Nanobody variants against a bacterial DUF6922 domain-containing protein

The target was a DUF6922 domain-containing protein from bacteria.

Target sequence: MNNASQIILYNIFMTLPLFVAQYFWGDNLQEINLEKHAKYIAQTLLERGDTEALNWLFSVFPKQVIKKNLPDLKMSKKSTHFWKIYLS

Starting nanobody: QLQLQESGPGLVKPSETLSLTCTVSGGSINGILIILSWIRQPPGKGLEWIGHIASNGNSKYNPSLKNRVTISVDTSKNQFSLKLSSVTAADTAVYYCAREDFRRPDDYSRGQGTLVTVSS

Backbone model:
């Protein structure tokens, strides 16, 4: 791994806790962070995250912001329906 | 192994409130992904969904019943409850409680059911 890729990968893990970062395997993890990818992080965790990752998500994003943006997230109908009720 | 047990009066007078409690053992009802439900089966009819509630208290009810239904949760007792107001003979049914984990569809448990009869 070159120096730039190593530094970027390390910074992504320092931005996202390891128990959250595990859900972003197939992505360019070296560039994912809360400032640039908030919607993508939210939709991934709402679709695939476990309880610990979801607790983290709601600790860093207000539930009202997630609720307001819920229609714009790319998730299954089943997940979208579940979160509409939970966040209502 | 999760177990759910319905409890409450088996006989309720017309116009009164039907009140049932579901006690869960072998697992918690407190979790973001947990869905808690009430279902009923009137005699000779199919299953009818009454409603469900998330662990944070947010609920959704069958539209045909929604003005009469309240589901509530008490995580400290690992219990959730059903209240159905203004009952009639049409509310006579076997009532079931259920718990599922949204992310683990095989983690679904339902009680044995309890018969509630609405009669004078």
């Amino acid at each position: 791994m070159n120096n730039a890729s190593q530094i970027i990968l390390y910074n992504i893990f320092m931005t996202l806790p390891l128990f959250v970062a595990q859900y972003f395997w197939g992505d360019n993890l070296q560039e994912i962070n809360l400032e640039k990818h908030a919607k993508y992080i939210a939709q991934t965790l709402l679709e695939r995250g476990d309880t610990e990752a979801l607790n983290w998500l709601f600790s860093v994003f207000p539930k009202q912001v997630i609720k307001k943006n819920l229609p714009d997230l790319k998730m299954s109908k089943k997940s979208t329906h579940f979160w509409k009720i939970y966040l209502s | 192994q999760l177990q759910l047990q319905e409890s409450g009066p088996g006989l309720v007078k017309p116009s009164e409130t039907l009140s049932l409690t579901c006690t869960v053992s072998g697992g918690s009802i407190n979790g973001i992904l947990i869905i808690l439900s009430w279902i009923r089966q009137p005699p000779g009819k199919g299953l009818e969904w009454i409603g469900h509630i998330a662990s944070n208290g947010n609920s959704k009810y069958n539209p045909s019943l929604k003005n009469r239904v309240t589901i509530s949760v008490d995580t400290s007792k690992n219990q959730f409850s059903l209240k159905l107001s203004s009952v009639t003979a049409a509310d006579t049914a076997v009532y079931y409680c259920a718990r599922e984990d949204f992310r683990r569809p095989d983690d679904y448990s339902r009680g044995q059911g309890t018969l509630v009869t609405v009669s004078s």

All structures and binding outcomes here were predicted from computed target–binder complexes, and none was measured.

Round 1 made K60A+R103K in the binder and left predicted binding about level, so the start remained the working design. In CDR2, A60 kept the lysine's contact with target I85 but lost H81. In CDR3, K103 kept the arginine's hydrogen bonds to the target backbone at L46, E47 and G49, though it no longer lay against R48. Both substitutions may have been tolerated, or their effects may have cancelled.

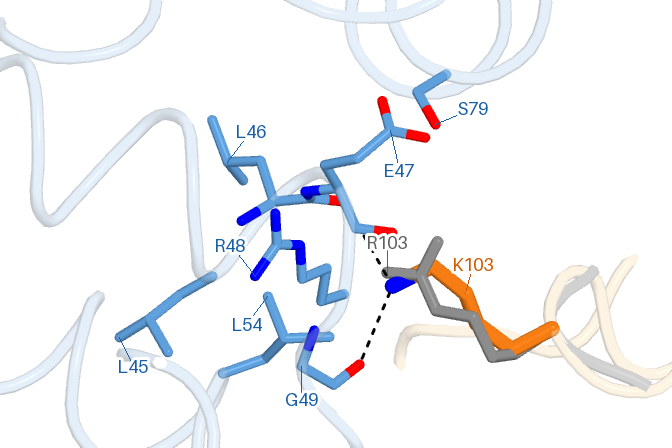
Binder R103K, with the old side chain gray, the new one orange and target residues, including L46, E47, R48 and G49, blue. These views use one predicted model apiece and draw its polar contacts as dashes; some don't hold up in repeat predictions, and the text doesn't count them.

In round 2, K60S gave a better predicted binder and became the working design. Serine still touched target I85 but gave up H81, and binder H52 also lost its packing against I85. The contacts alone did not explain the gain; perhaps a long, positive side chain was unwelcome beside target H81 and I85.

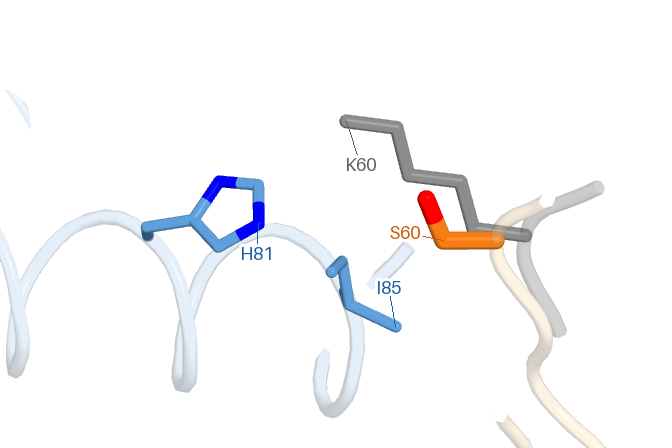
Binder K60S with target H81 and I85.

Round 3 tried N58T, a poorer predicted binder than the working design. The CDR2 asparagine had hydrogen-bonded to the backbone of target I85 and Y86. Threonine kept only the bond to I85 and shifted its packing from I85 to Y86, suggesting that a short hydroxyl could not bridge this backbone as the amide did.

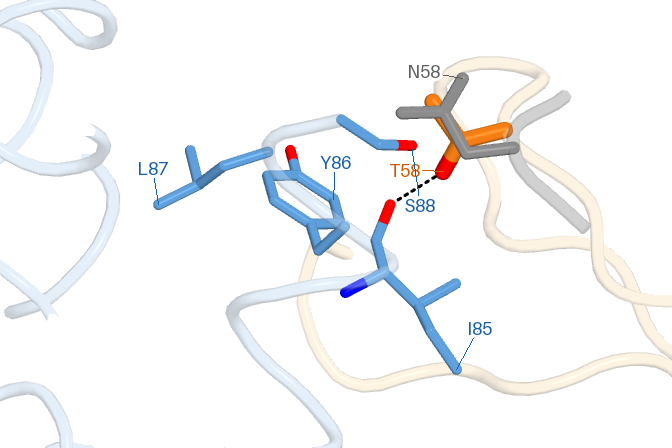
Binder N58T with target I85, Y86, L87 and S88.

S59F, in round 4, also made a poorer predicted binder. Serine and phenylalanine each only grazed target I85, so the ring added bulk to CDR2 without finding a partner. The contacts offered no clear reason for the decline.

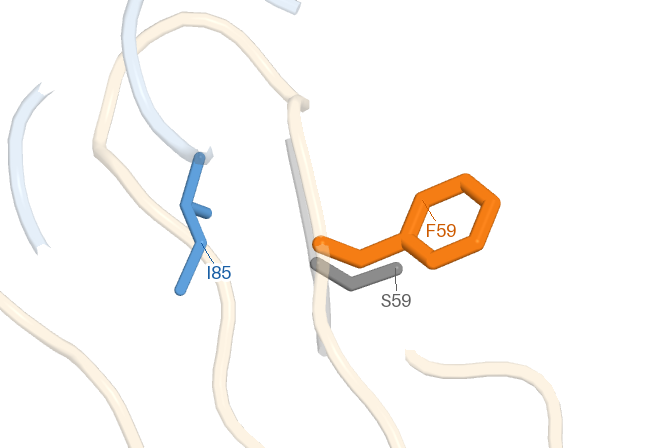
Binder S59F with target I85.

Round 5 introduced R103H, and the result was a far poorer predicted binder. Histidine still bonded to the backbone of target L46, E47 and G49, and lay against E47 and G49 as well as R48. With those contacts preserved, the cost may have come from losing arginine's reach and dependable positive charge, both suited to the backbone carbonyls at a helix end.

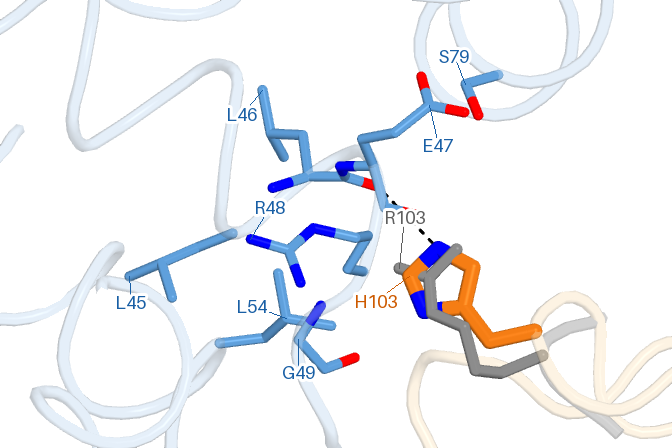
Binder R103H with target L46, E47, R48 and G49.

With R103Y in round 6, the design was again a far poorer predicted binder. Arginine had held the target backbone at L46, E47 and G49, whereas the tyrosine variant could not be placed reliably on the target. A neutral, rigid ring was probably a poor substitute for a flexible, charged hydrogen-bond donor.

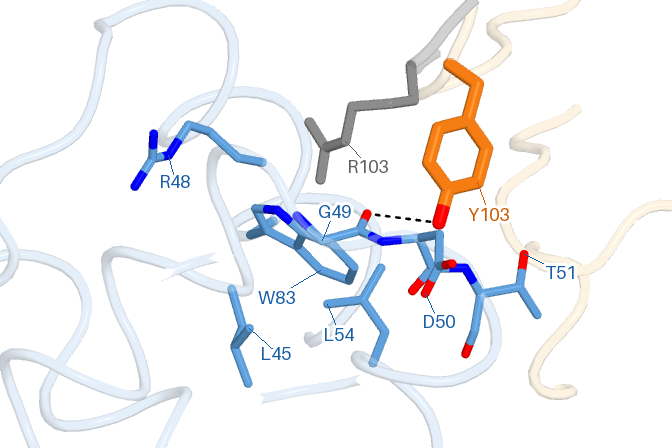
Binder R103Y with target L45, R48, G49, D50 and T51.

Round 7 tested R103E, which likewise proved a far poorer predicted binder. No trustworthy complex emerged from which to read new contacts. Glutamate reversed the charge and could not donate arginine's hydrogen bonds, so repulsion from the target's carbonyls and acidic E47 was plausible.

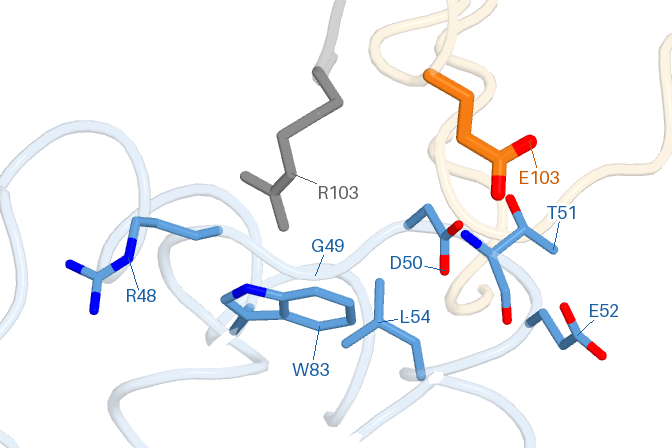
Binder R103E, laid onto the earlier design's pose, with target R48, G49, D50 and E52.

In round 8, the CDR3 pair F102H+D106Y produced a far poorer predicted binder. Binder F102 had rested against target K78, S79 and F82, while D106 had made no consistent contact. The variant's placement was uncertain, and the effect of a more polar ring at 102 could not be separated from that of replacing the acid at 106.

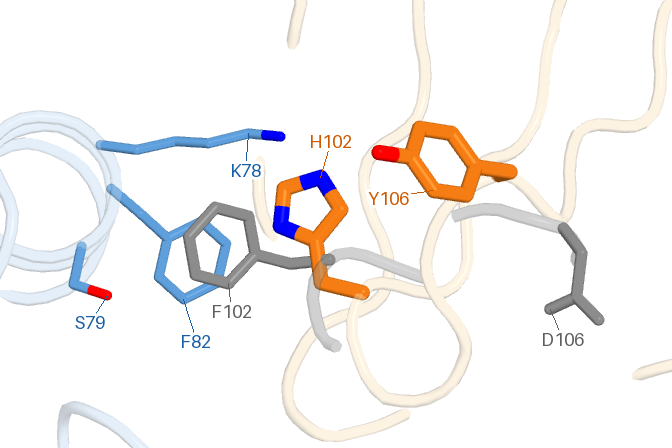
Binder F102H+D106Y, laid onto the earlier design's pose, with target K78, S79 and F82.

Round 9 put L33W into CDR1 and yielded a poorer predicted binder. Leucine had fitted against target D50, L54, F82 and W83, of which tryptophan kept only F82 and W83. Neighboring binder I32 lost target L54, F58 and W83. Binder I35 and H52 gained contact with target I85, and binder F102 with target H81, but this did not compensate. The large indole seemed to push CDR1 off its hydrophobic patch.

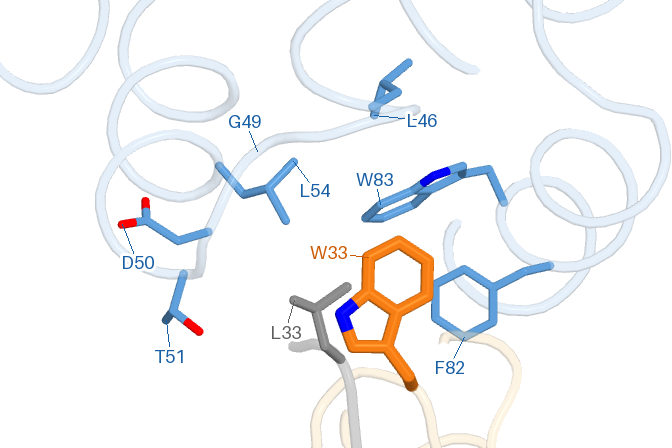
Binder L33W with target D50, L54, F82 and W83.

Round 10 combined G31N+A54F, giving a better predicted binder, and both substitutions joined K60S in the working design. In CDR1, glycine had lacked a steady partner, whereas N31 touched and hydrogen-bonded to target T51. In CDR2, alanine had reached only target Y86, while F54 spread across F82, I85 and Y86, a surface well suited to an aromatic ring. Binder R103 also gained a bond to the backbone of target L45. Either substitution, or both, could have supplied the improvement.

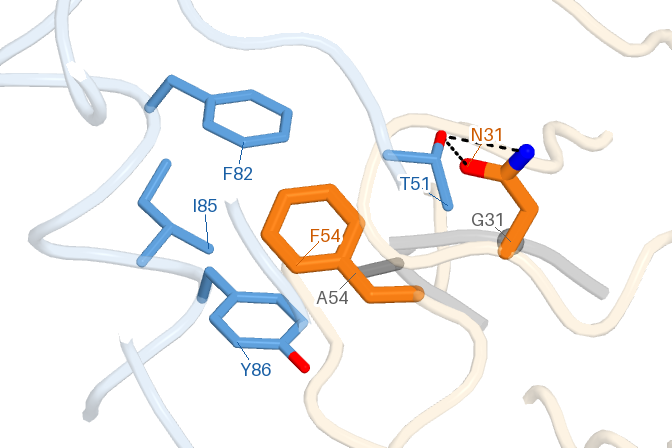
Binder G31N+A54F with target T51, F82, I85 and Y86.

Against this new working design, H52V+N56Y in round 11 was a far poorer predicted binder. Binder H52 had only brushed target I85, and valine made no lasting contact. Binder Y56 still lay against target Y86 but lacked the asparagine's hydrogen bond to its backbone, and binder N58 lost its bond to target I85. Weaker backbone anchoring by CDR2 was a likely cause, though neither substitution was tested alone.

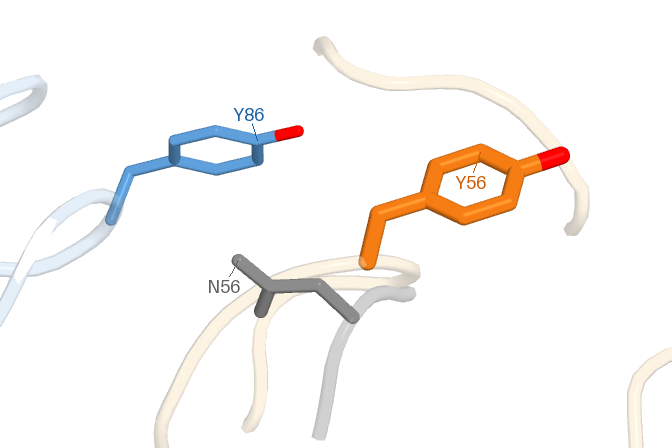
Binder N56Y with target Y86.

Round 12 made R103W, a far poorer predicted binder. Arginine had bonded to the target backbone at L45, L46, E47 and G49, while the tryptophan variant settled into no convincing arrangement. As with histidine and tyrosine, a ring appeared unable to replace the slender, positive side chain.

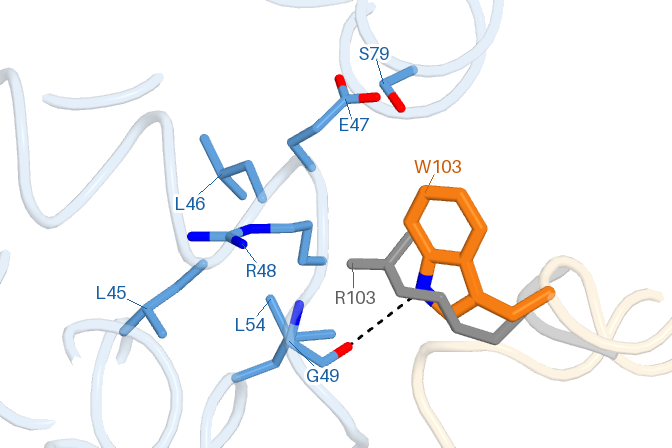
Binder R103W with target L45, L46, E47, R48 and G49.

A far poorer predicted binder also came from N58L+F102I in round 13, and its modelled complex was too uncertain to interpret. Leucine's side chain could not form the bonds that binder N58 had made to the backbone of target I85, Y86 and S88. Isoleucine lacked the flat ring that binder F102 had laid against target K78, S79 and F82. Either loss could have mattered.

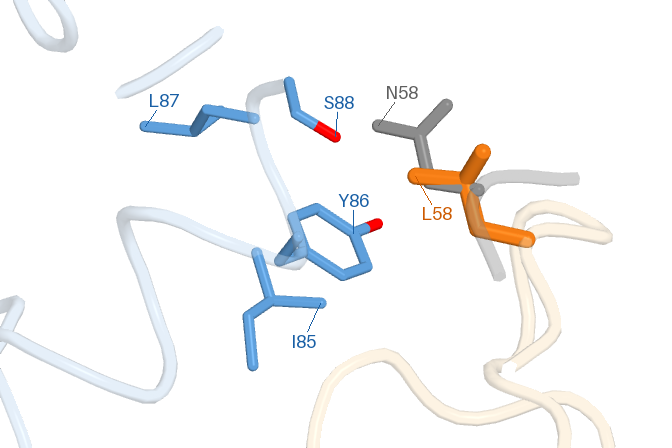
Binder N58L with target I85, Y86, L87 and S88.

In round 14, S59A+S60E made a better predicted binder and was carried into the working design. Binder S60 had been only loosely near target I85, whereas E60 packed against it and hydrogen-bonded to target H81. Binder A59 grazed I85, where serine had by then no steady contact, and binder L33 lost target W83. An acid beside the target histidine fitted the earlier benefit of removing lysine, but the alanine's share remained unknown.

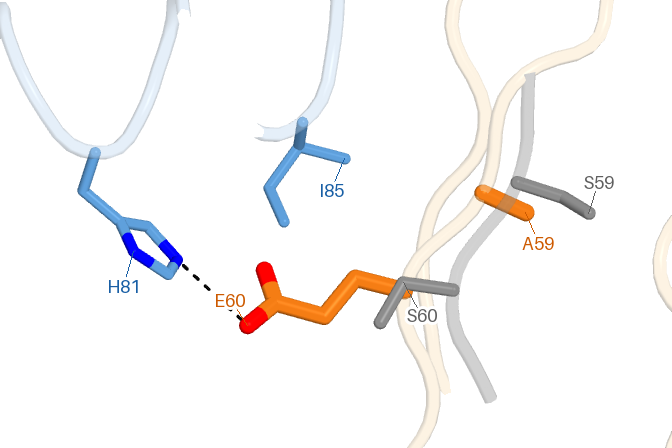
Binder S59A+S60E with target H81 and I85.

Round 15 paired F102L+R103Y and gave a far poorer predicted binder. Binder L102 kept target K78 and F82 and bonded to K78 through its own backbone, but lost S79. Binder Y103 bonded to target S79 and the backbone of L46 and E47, but lost arginine's bonds to L45 and G49 and packed against E47 instead of R48. Round 6 suggested that the tyrosine could account for the decline, leaving the leucine's effect unclear.

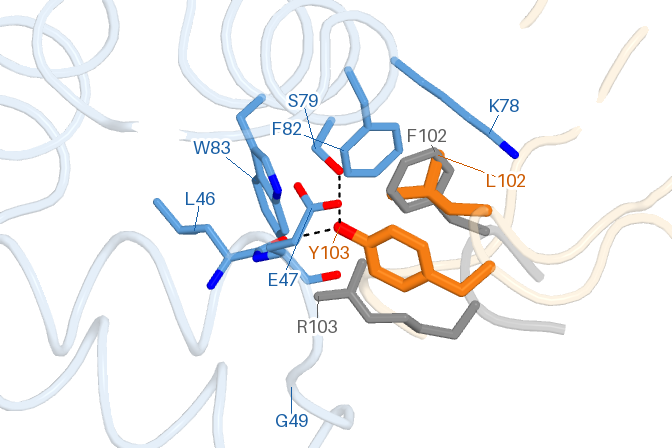
Binder F102L+R103Y with target L46, E47, G49, K78, S79 and F82.

I35L+F102H, in round 16, was a comparable predicted binder, and the working design stayed unchanged. Binder L35 met target F82 as isoleucine had, and binder H102 kept target K78 and F82 while losing S79. Binder L33 regained target W83, and binder E60 added packing against target H81. Histidine was thus tolerated at 102 here, which cast suspicion on D106Y in round 8, although the surrounding sequence differed.

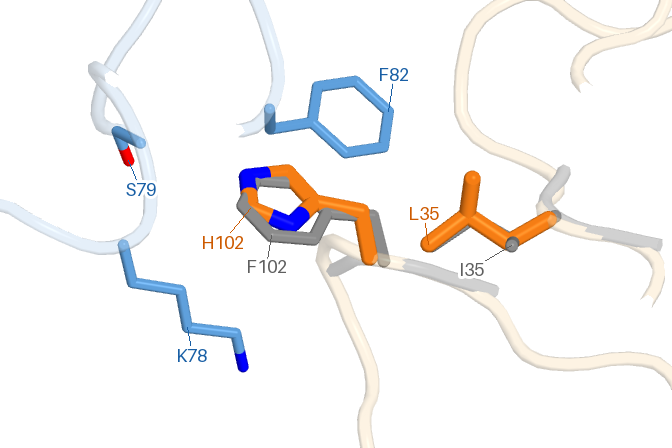
Binder I35L+F102H with target K78, S79 and F82.

The best design overall came from round 14 and carried G31N+A54F+S59A+K60E relative to the start. It was a far better predicted binder than the starting nanobody, with a confidently modelled interface.

Final nanobody: QLQLQESGPGLVKPSETLSLTCTVSGGSINNILIILSWIRQPPGKGLEWIGHIFSNGNAEYNPSLKNRVTISVDTSKNQFSLKLSSVTAADTAVYYCAREDFRRPDDYSRGQGTLVTVSS

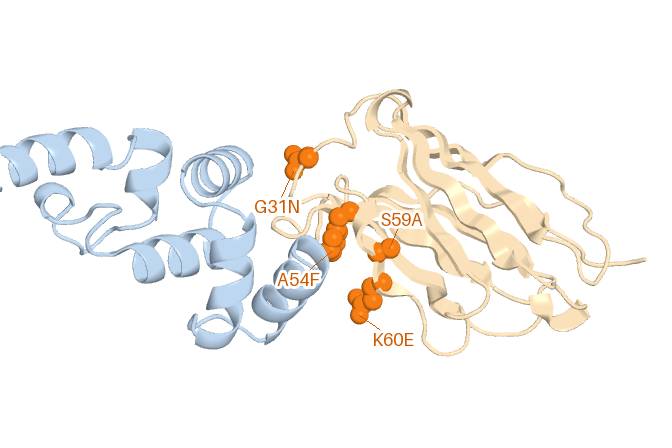
The whole final complex, with the target pale blue, the binder pale orange and side chains that differ from the start as orange spheres.

The predictions favored a hydrophobic center flanked by hydrogen bonds to the target backbone. In that center, aliphatic binder I32, L33 and I35 together covered target L54, F58, F82 and W83, while aromatic binder F54 met target F82, I85 and Y86, and binder F102 met target K78, S79 and F82. On one flank, the clearest preference was for arginine at binder 103, bonding to the target helix end from L45 to G49; only lysine, tested in a pair, appeared tolerable in its place. On the other, asparagines at binder 56 and 58 suited the backbone around target I85 and Y86. Binder N31 and E60, each introduced in a favorable pair, provided polar partners for target T51 and H81.

The predictions disfavored rings or an acid at binder 103, tryptophan at 33, phenylalanine in place of a small residue at 59, lysine at 60, and variants that gave up the amides at 56 or 58.